# Nanobody variants against a NifU N-terminal domain protein

The target is the NIF system FeS cluster assembly NifU N-terminal domain-containing protein from Pseudomonadota.

Target sequence: MFSMGYSLEVQQRFHSPQRVGEFAAGTPGLVTGEAEDRTLNVWVRVQVQVVGTVIRSVRYRVFGCPHMLAAAGWVAEALQGRESHTMRELDVHEMREILDAPVEKLGKLLVLEDALQACWQAHFVSAQAQKGS

Starting nanobody, numbered sequentially along the chain: QVQLAESGGGLVQAGGSLRLSCAASGRTEGILFMGWFRQAPGKERDFVAGIRLDSGIIYYADSVKGRFTITRDNYKNTLYLQMDSLKPEDTAVYYCKGNVLDPLGNLYSGVWGQGTLVTVSS

Backbone model:
């Protein structure tokens, strides 16, 4: 039996993480969302570059278990090329199903969802300011 | 600033029932998720059950599915966990967790209650 706590999807993403990092300060269209839960030992930051209403690129950093690294990588992949409102539409149900993660660990995935909500809020505020000008 | 307060824990025999309550107070209008976690001695704090308030989607851990039921009273800002057919392995401190989006757009993660002890004797 291979790793009891990790599906093949999680193992593959954990061992070869993609899109880890951050964008340079001042990158046009950049929004940042960050969330932490010290009780669950999770910190995550997601940066999304939006051009018009389309997500061009996504970068992230994570402190947490392999489920968290795999989830953040999947989110970064899933968001690229999508409409910006997708930031608030990816949820823990989708993350858990793709990663085949135990529901008992869903609480860590909720922190990633919080980071995405923060990205959406930053984007919404920015979009409203541009509309009003 | 949201405070969460759990109640309803206690000692019960295997096969028995308890109902836990989590009352939210303070700036509750931006709560996006509320849920129950539990922690047995020496273990991680594991998800038990929760609800996304914007969609109404409810999640249950596999170990409690069919035995535990979440309900919510929106007017009282209270989440309930009905625990039936309790087993000794359900013994833990049960914690309520929420998040909250304030009107300024700040998201507060990791809003936790103080916990309520549930002990299930065999």
């Amino acid at each position: 039996m291979f790793s009891m706590g990790y599906s093949l999807e999680v193992q593959q993403r954990f061992h070869s993480p993609q899109r880890v990092g951050e964008f340079a300060a001042g990158t046009p269209g950049l929004v940042t969302g960050e969330a932490e839960d010290r009780t669950l030992n999770v910190w995550v930051r997601v940066q999304v570059q939006v051009v018009g209403t389309v997500i061009r690129s996504v970068r992230y950093r994570v402190f947490g278990c392999p489920h968290m690294l795999a989830a953040a990588g999947w989110v970064a992949e899933a968001l690229q090329g999508r409409e910006s409102h997708t930031m608030r539409e990816l949820d823990v149900h989708e993350m858990r199903e793709i990663l085949d993660a135990p529901v008992e660990k869903l609480g860590k995935l909720l922190v990633l969802e919080d980071a995405l909500q923060a990205c959406w809020q930053a984007h919404f505020v920015s979009a409203q300011a541009q509309k009003g000008s | 600033q949201v405070q969460l307060a759990e109640s309803g824990g206690g000692l019960v025999q295997a096969g028995g029932s308890l109902r836990l309550s989590c009352a939210a107070s303070g700036r509750t209008e931006g709560i996006l998720f509320m849920g129950w976690f539990r922690q047995a001695p020496g273990k991680e704090r594991d998800f038990v059950a929760g609800i996304r308030l914007d969609s109404g989607i409810i999640y249950y851990a596999d170990s409690v599915k069919g035995r535990f039921t979440i309900t919510r009273d929106n007017y009282k800002n209270t989440l309930y966990l009905q625990m039936d057919s309790l087993k000794p392995e359900d013994t833990a401190v049960y914690y309520c967790k929420g998040n909250v989006l304030d009107p300024l757009g700040n998201l507060y993660s990791g809003v936790w209650g103080q916990g309520t002890l549930v002990t299930v004797s065999s």

All structures and effects described here are computed predictions and may not reflect real binding.

## 1. Glycine 110 to aspartate

The binder's Gly110, in CDR3, only grazes target Asp37. Against the starting design, the first incumbent, this variant is predicted to bind far more weakly. No reliable complex emerges. There may be little room for a side chain here, and a carboxylate would also face an acidic stretch of the target.

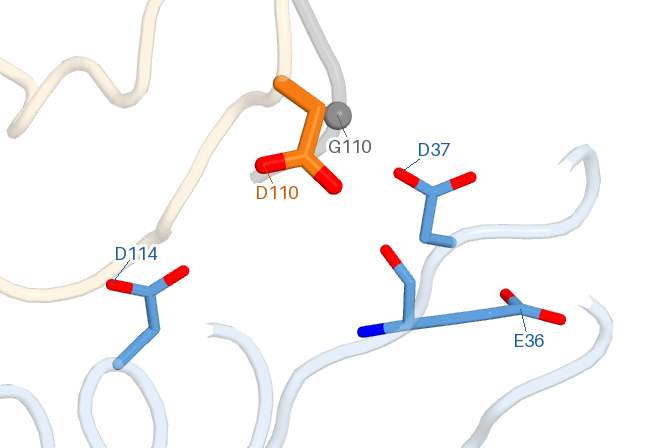
Glycine 110 to aspartate near target Glu36, Asp37 and Asp114, with the old residue gray, the new one orange and the target's residues blue. These views use one predicted model apiece and draw its polar contacts as dashes; the discussion ignores those that don't recur across predictions.

## 2. Leucine 107 to glycine

Leu107 in the binder's CDR3 rests against Asp114 on a target helix. On a quick pass, the mutation seems to hurt predicted binding. Gly107 just brushes target Glu34, and although binder Tyr108 gains a backbone hydrogen bond there, framework contacts with target Glu104 and Lys105 are lost. Removing the side chain probably costs contact and loosens the loop.

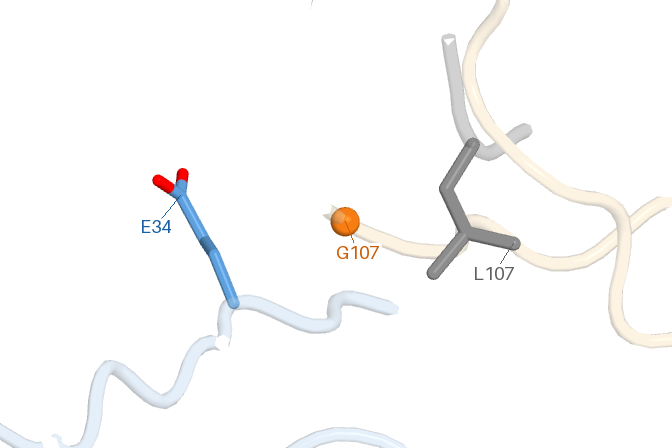
Leucine 107 to glycine, with target Glu34.

## 3. Tyrosine 59 to glycine

The binder's Tyr59, in CDR2, lies against target Val92, His93 and Leu106. Adding this mutation should make binding much weaker. The model cannot place the variant with confidence, likely because glycine leaves this largely hydrophobic patch uncovered.

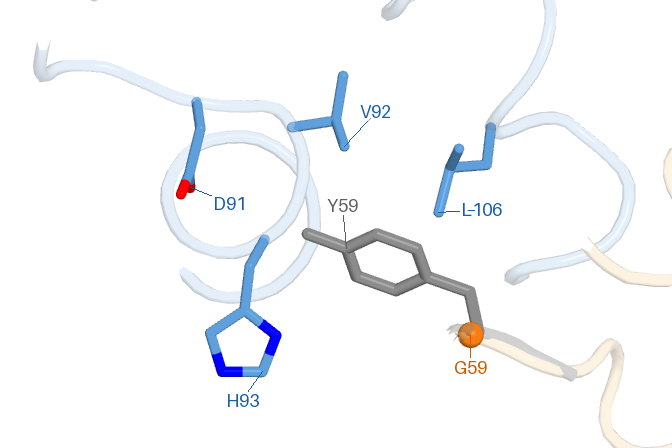
Tyrosine 59 to glycine, with target Asp91, Val92, His93 and Leu106.

## 4. Phenylalanine 33 to leucine

Phe33 in the binder's CDR1 contacts Leu110 on a target helix. Against the incumbent, leucine is predicted to leave a far poorer binder, with no dependable docking. Leucine is hydrophobic too, so the ring's size or flat shape seems to matter.

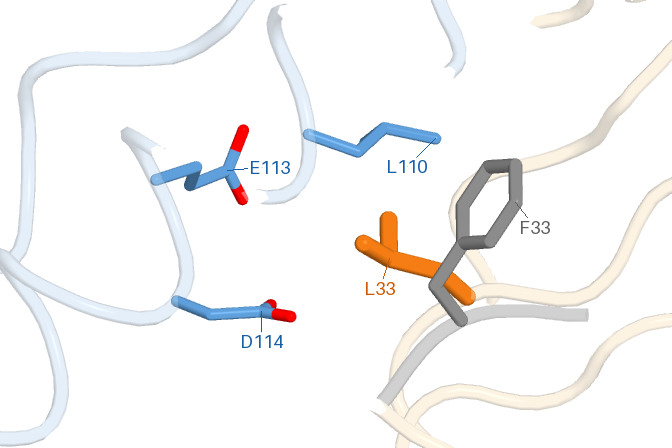
Phenylalanine 33 to leucine, with target Leu110, Glu113 and Asp114.

## 5. Tyrosine 59 to phenylalanine

This mutation removes only the hydroxyl from binder Tyr59, which touches target Val92, His93 and Leu106. According to the structural model, it decreases binding. Phe59 keeps Val92 and Leu106 but loses His93, and CDR3 trades several contacts for one between binder Tyr108 and target Asp114. The ring appears enough to preserve docking, while the hydroxyl may help seat it.

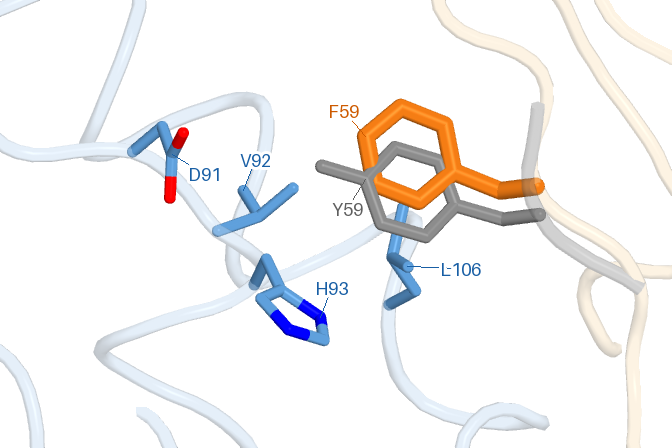
Tyrosine 59 to phenylalanine, with target Asp91, Val92, His93 and Leu106.

## 6. Asparagine 99 to tyrosine

The binder's Asn99, in CDR3, hydrogen-bonds to target Asp114. Set beside the incumbent, the tyrosine variant is expected to bind much more weakly. Its position on the target is uncertain. A bulky ring probably cannot fit where the short amide makes its bond.

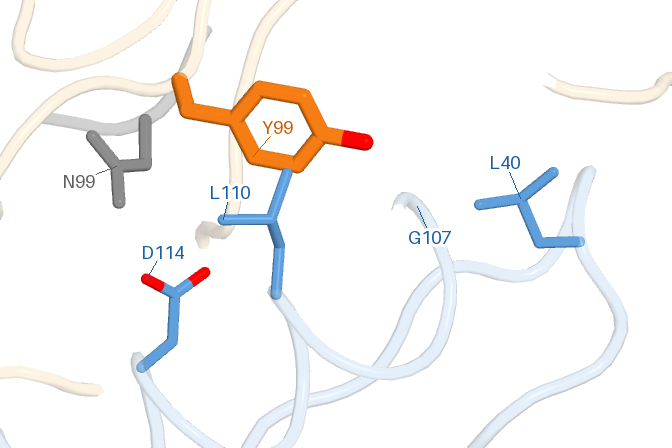
Asparagine 99 to tyrosine, with target Leu40, Gly107, Leu110 and Asp114.

## 7. Glycine 110 to isoleucine

Binder Gly110, at the fringe of target Asp37, takes a branched hydrophobic side chain. At first look, the mutation seems to hurt predicted binding badly. No convincing complex forms. Since aspartate fares similarly, tight space or a need for glycine's backbone freedom is a likelier explanation than charge alone.

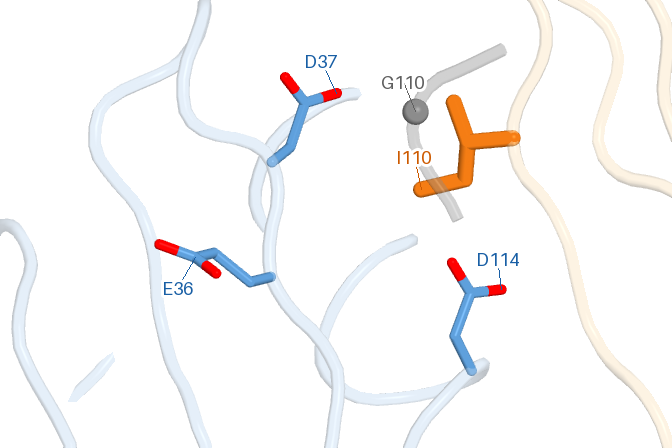
Glycine 110 to isoleucine, with target Glu36, Asp37 and Asp114.

## 8. Serine 109 to tryptophan

Ser109 in the binder's CDR3 hydrogen-bonds to target Asp114. Putting tryptophan here should make binding weaker, by the model's estimate. Trp109 only skims target Glu36. The binder gains contacts with target Leu110 but loses some with Glu104 and Lys105, suggesting that the large ring nudges it aside while adding little itself.

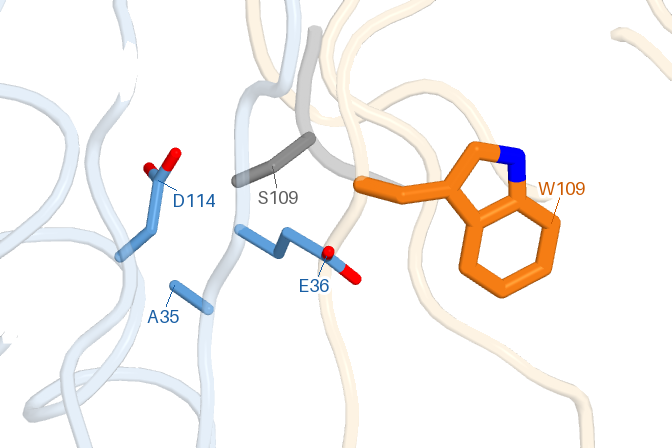
Serine 109 to tryptophan, with target Ala35, Glu36 and Asp114.

## 9. Arginine 52 to histidine

The binder's Arg52, in CDR2, forms a salt bridge with target Glu113. Relative to the incumbent, histidine is predicted to give a poorer binder. His52 keeps a hydrogen bond to Glu113, but the salt bridge goes, as do the contacts of binder Leu107 and Ser109 with target Asp114. A shorter, mostly neutral side chain probably suits this acidic helix less well.

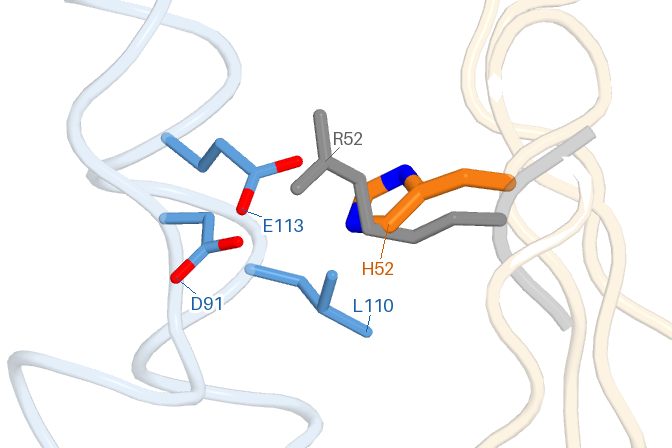
Arginine 52 to histidine, with target Asp91, Leu110 and Glu113.

## 10. Leucine 101 to tyrosine

Leu101 in the binder's CDR3 leans on Gln121 of a target helix. The structural model indicates that tyrosine increases binding, and this variant becomes the incumbent.

Tyr101 still touches Gln121, and the main changes lie further along the loop. Binder Asn106 now hydrogen-bonds to the backbone of target Thr32 and Ala118 and nestles against Ala118, while binder Leu107 and Ser109 let go of target Asp114. The gain may therefore come from a rearranged CDR3 more than from the ring's own contact.

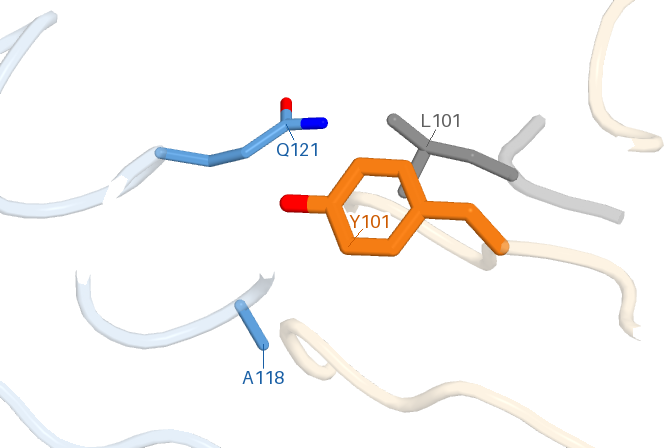
Leucine 101 to tyrosine, with target Ala118 and Gln121.

## 11. Phenylalanine 33 to alanine

In the new incumbent, binder Phe33 still meets target Leu110. The alanine variant is predicted to bind far more weakly by comparison, and it has no trustworthy placement. Together with the leucine result, this suggests that smaller aliphatic groups cannot fill the ring's space.

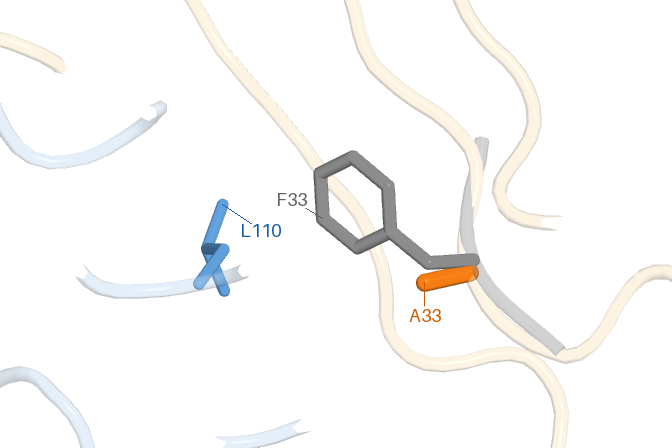
Phenylalanine 33 to alanine, with target Leu110.

## 12. Arginine 52 to leucine

Binder Arg52 now lies along target Glu113 and forms salt bridges with both Glu113 and Asp114. A quick read of the prediction is that leucine hurts binding severely. The model finds no credible complex, plausibly because a nonpolar group leaves both carboxylates without this partner.

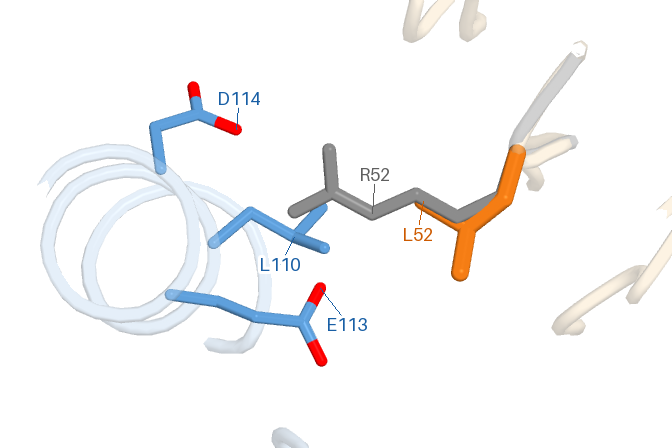
Arginine 52 to leucine, with target Leu110, Glu113 and Asp114.

## 13. Arginine 52 to asparagine

A small polar amide replaces binder Arg52, the partner of target Glu113 and Asp114. This mutation should make binding much weaker. The variant cannot be docked reliably, so polarity alone looks insufficient. The three replacements together point to a need for both reach and positive charge.

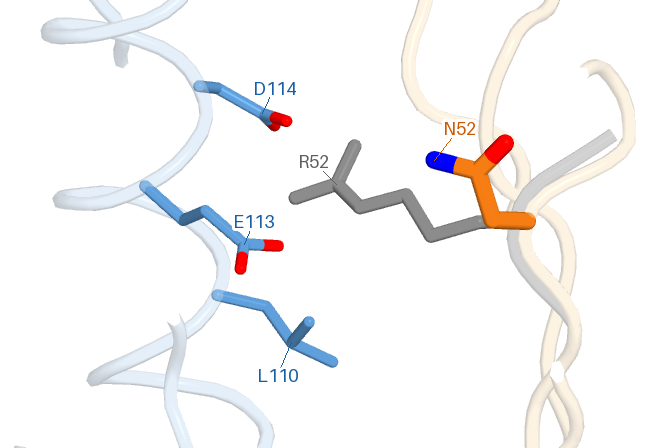
Arginine 52 to asparagine, with target Leu110, Glu113 and Asp114.

## 14. Tyrosine 59 to aspartate

In the incumbent, binder Tyr59 covers target Val92, His93 and Leu110. Aspartate is predicted to leave a much poorer binder, with no well-defined binding mode. Like glycine it removes the ring, and its charge is probably unwelcome beside hydrophobic residues and target Glu113.

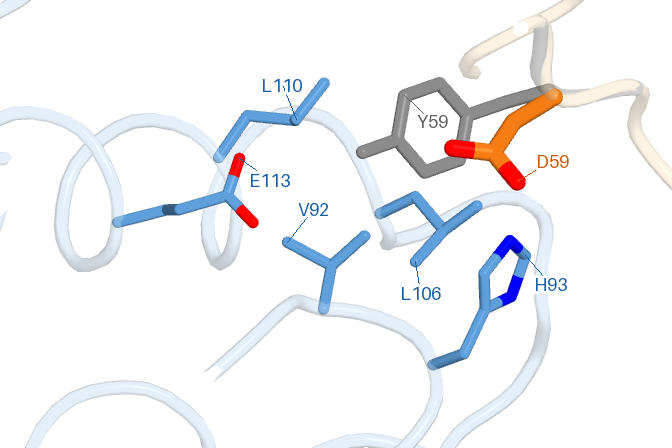
Tyrosine 59 to aspartate, with target Val92, His93, Leu106, Leu110 and Glu113.

## 15. Tyrosine 108 to leucine

Tyr108 in the binder's CDR3 makes backbone hydrogen bonds with Glu34 and Glu36 on a target strand, and contacts target Ala35, Asp114, Gln117 and Ala118. According to the model, leucine decreases binding. Leu108 holds no lasting contact, the binder shifts, and its Arg52 loses the salt bridge to target Asp114. The ring likely anchors the loop between strand and helix, keeping the backbone bonds aligned.

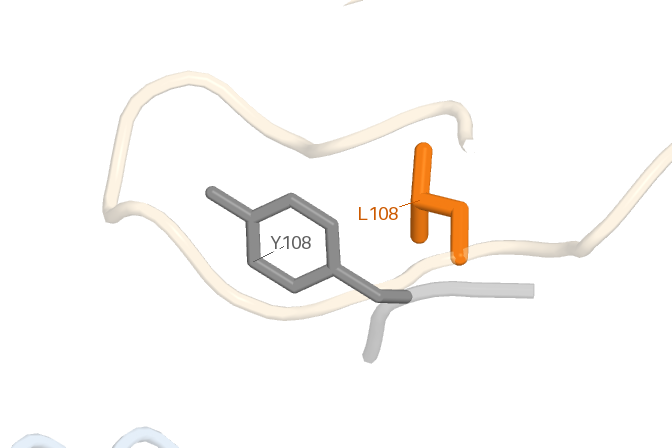
Tyrosine 108 to leucine, with no target residue close enough to be drawn.

## 16. Lysine 97 to glycine

Lys97, at the base of the binder's CDR3, forms a salt bridge with target Asp37. Compared with the incumbent, the glycine variant is expected to bind far more weakly. It yields no believable complex. Losing the charge pair is a likely cause, though glycine may also destabilize the base of the loop.

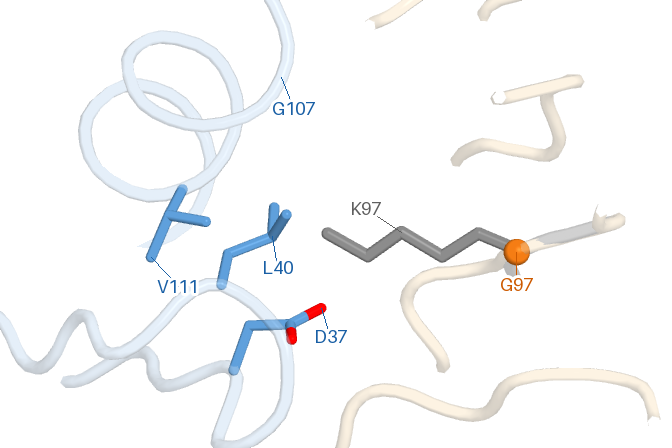
Lysine 97 to glycine, with target Asp37, Leu40, Gly107 and Val111.

## 17. Leucine 107 to lysine

Binder Leu107 now sits against Glu34 and Ala35 on the target strand. On a quick pass, lysine seems to help predicted binding, and it joins Tyr101 in a new incumbent.

Lys107 lies along target Glu34 and Glu36 and forms salt bridges with both. Binder Leu32 also regains contact with target Gln117, while binder Tyr108 loses target Ala35. Lysine probably suits this spot because it keeps the aliphatic contact that glycine gives up and adds a complementary charge.

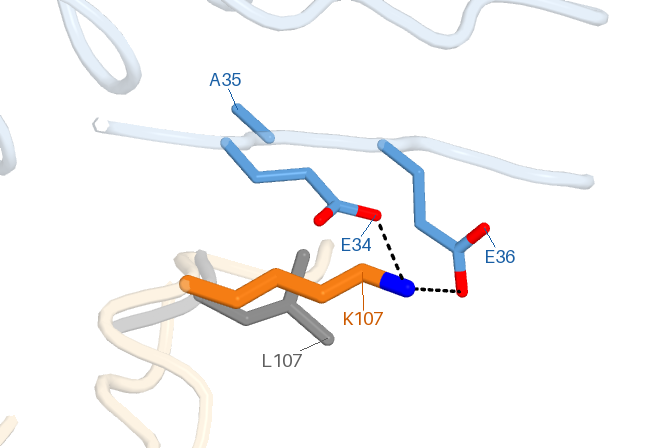
Leucine 107 to lysine, with target Glu34, Ala35 and Glu36.

## 18. Isoleucine 57 to lysine

Ile57 in the binder's CDR2 has no persistent contact with the target. Adding lysine should make binding about the same, so the incumbent stays. Lys57 forms a salt bridge with Asp91 in a target loop, while binder Leu32 loses target Gln117. The changes may cancel, or a bridge at the rim may be too exposed to count for much.

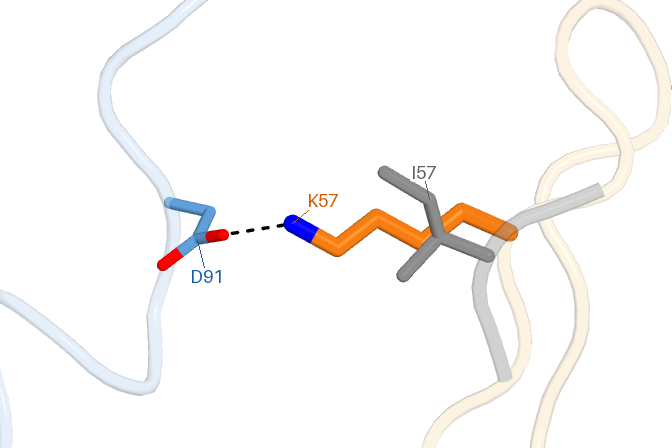
Isoleucine 57 to lysine, with target Asp91.

## The final design and what the target favors

The best design carries leucine 101 to tyrosine and leucine 107 to lysine. It is predicted to bind far better than the starting nanobody, with a confidently modelled interface.

Final sequence: QVQLAESGGGLVQAGGSLRLSCAASGRTEGILFMGWFRQAPGKERDFVAGIRLDSGIIYYADSVKGRFTITRDNYKNTLYLQMDSLKPEDTAVYYCKGNVYDPLGNKYSGVWGQGTLVTVSS

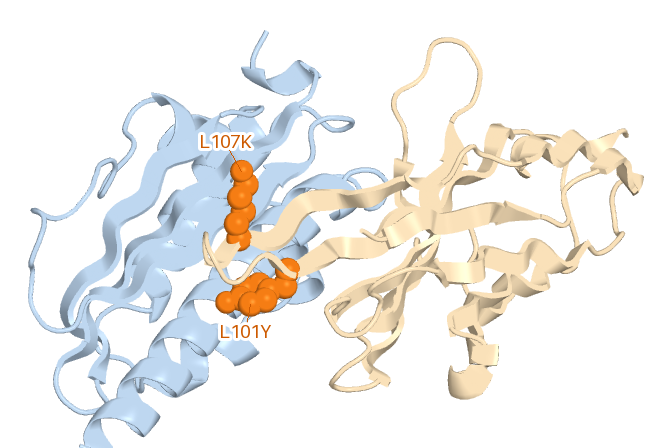
The final complex, with the target pale blue, the binder pale orange and the side chains that differ from the start as orange spheres.

The predictions favor positive side chains aimed at the target's acidic residues: binder Arg52 at Glu113, Lys97 at Asp37, and Lys107 at Glu34 and Glu36. An extra charge pair at binder position 57 brings no clear benefit.

They also favor aromatic rings: binder Phe33 on target Leu110, Tyr59 on Val92 and His93, and Tyr108 on Asp114 and Ala118. In the final model, Tyr59 also hydrogen-bonds to target Glu113. Tyrosine is preferred to leucine at binder position 101, perhaps for shaping CDR3, since it keeps no steady target contact in that model.

Binder Asn106, Tyr108 and Gly110 pair backbone to backbone with the target strand at Glu34 and Glu36, and the compact Asn99 bonds to target Asp114. Framework residues, including Phe37, Glu44, Phe47 and Trp112, complete the interface but are untested.

The predictions argue against shrinking the aromatic anchors, removing the charge at binder positions 52 or 97, putting bulky rings at 99 or 109, and giving Gly110 a side chain.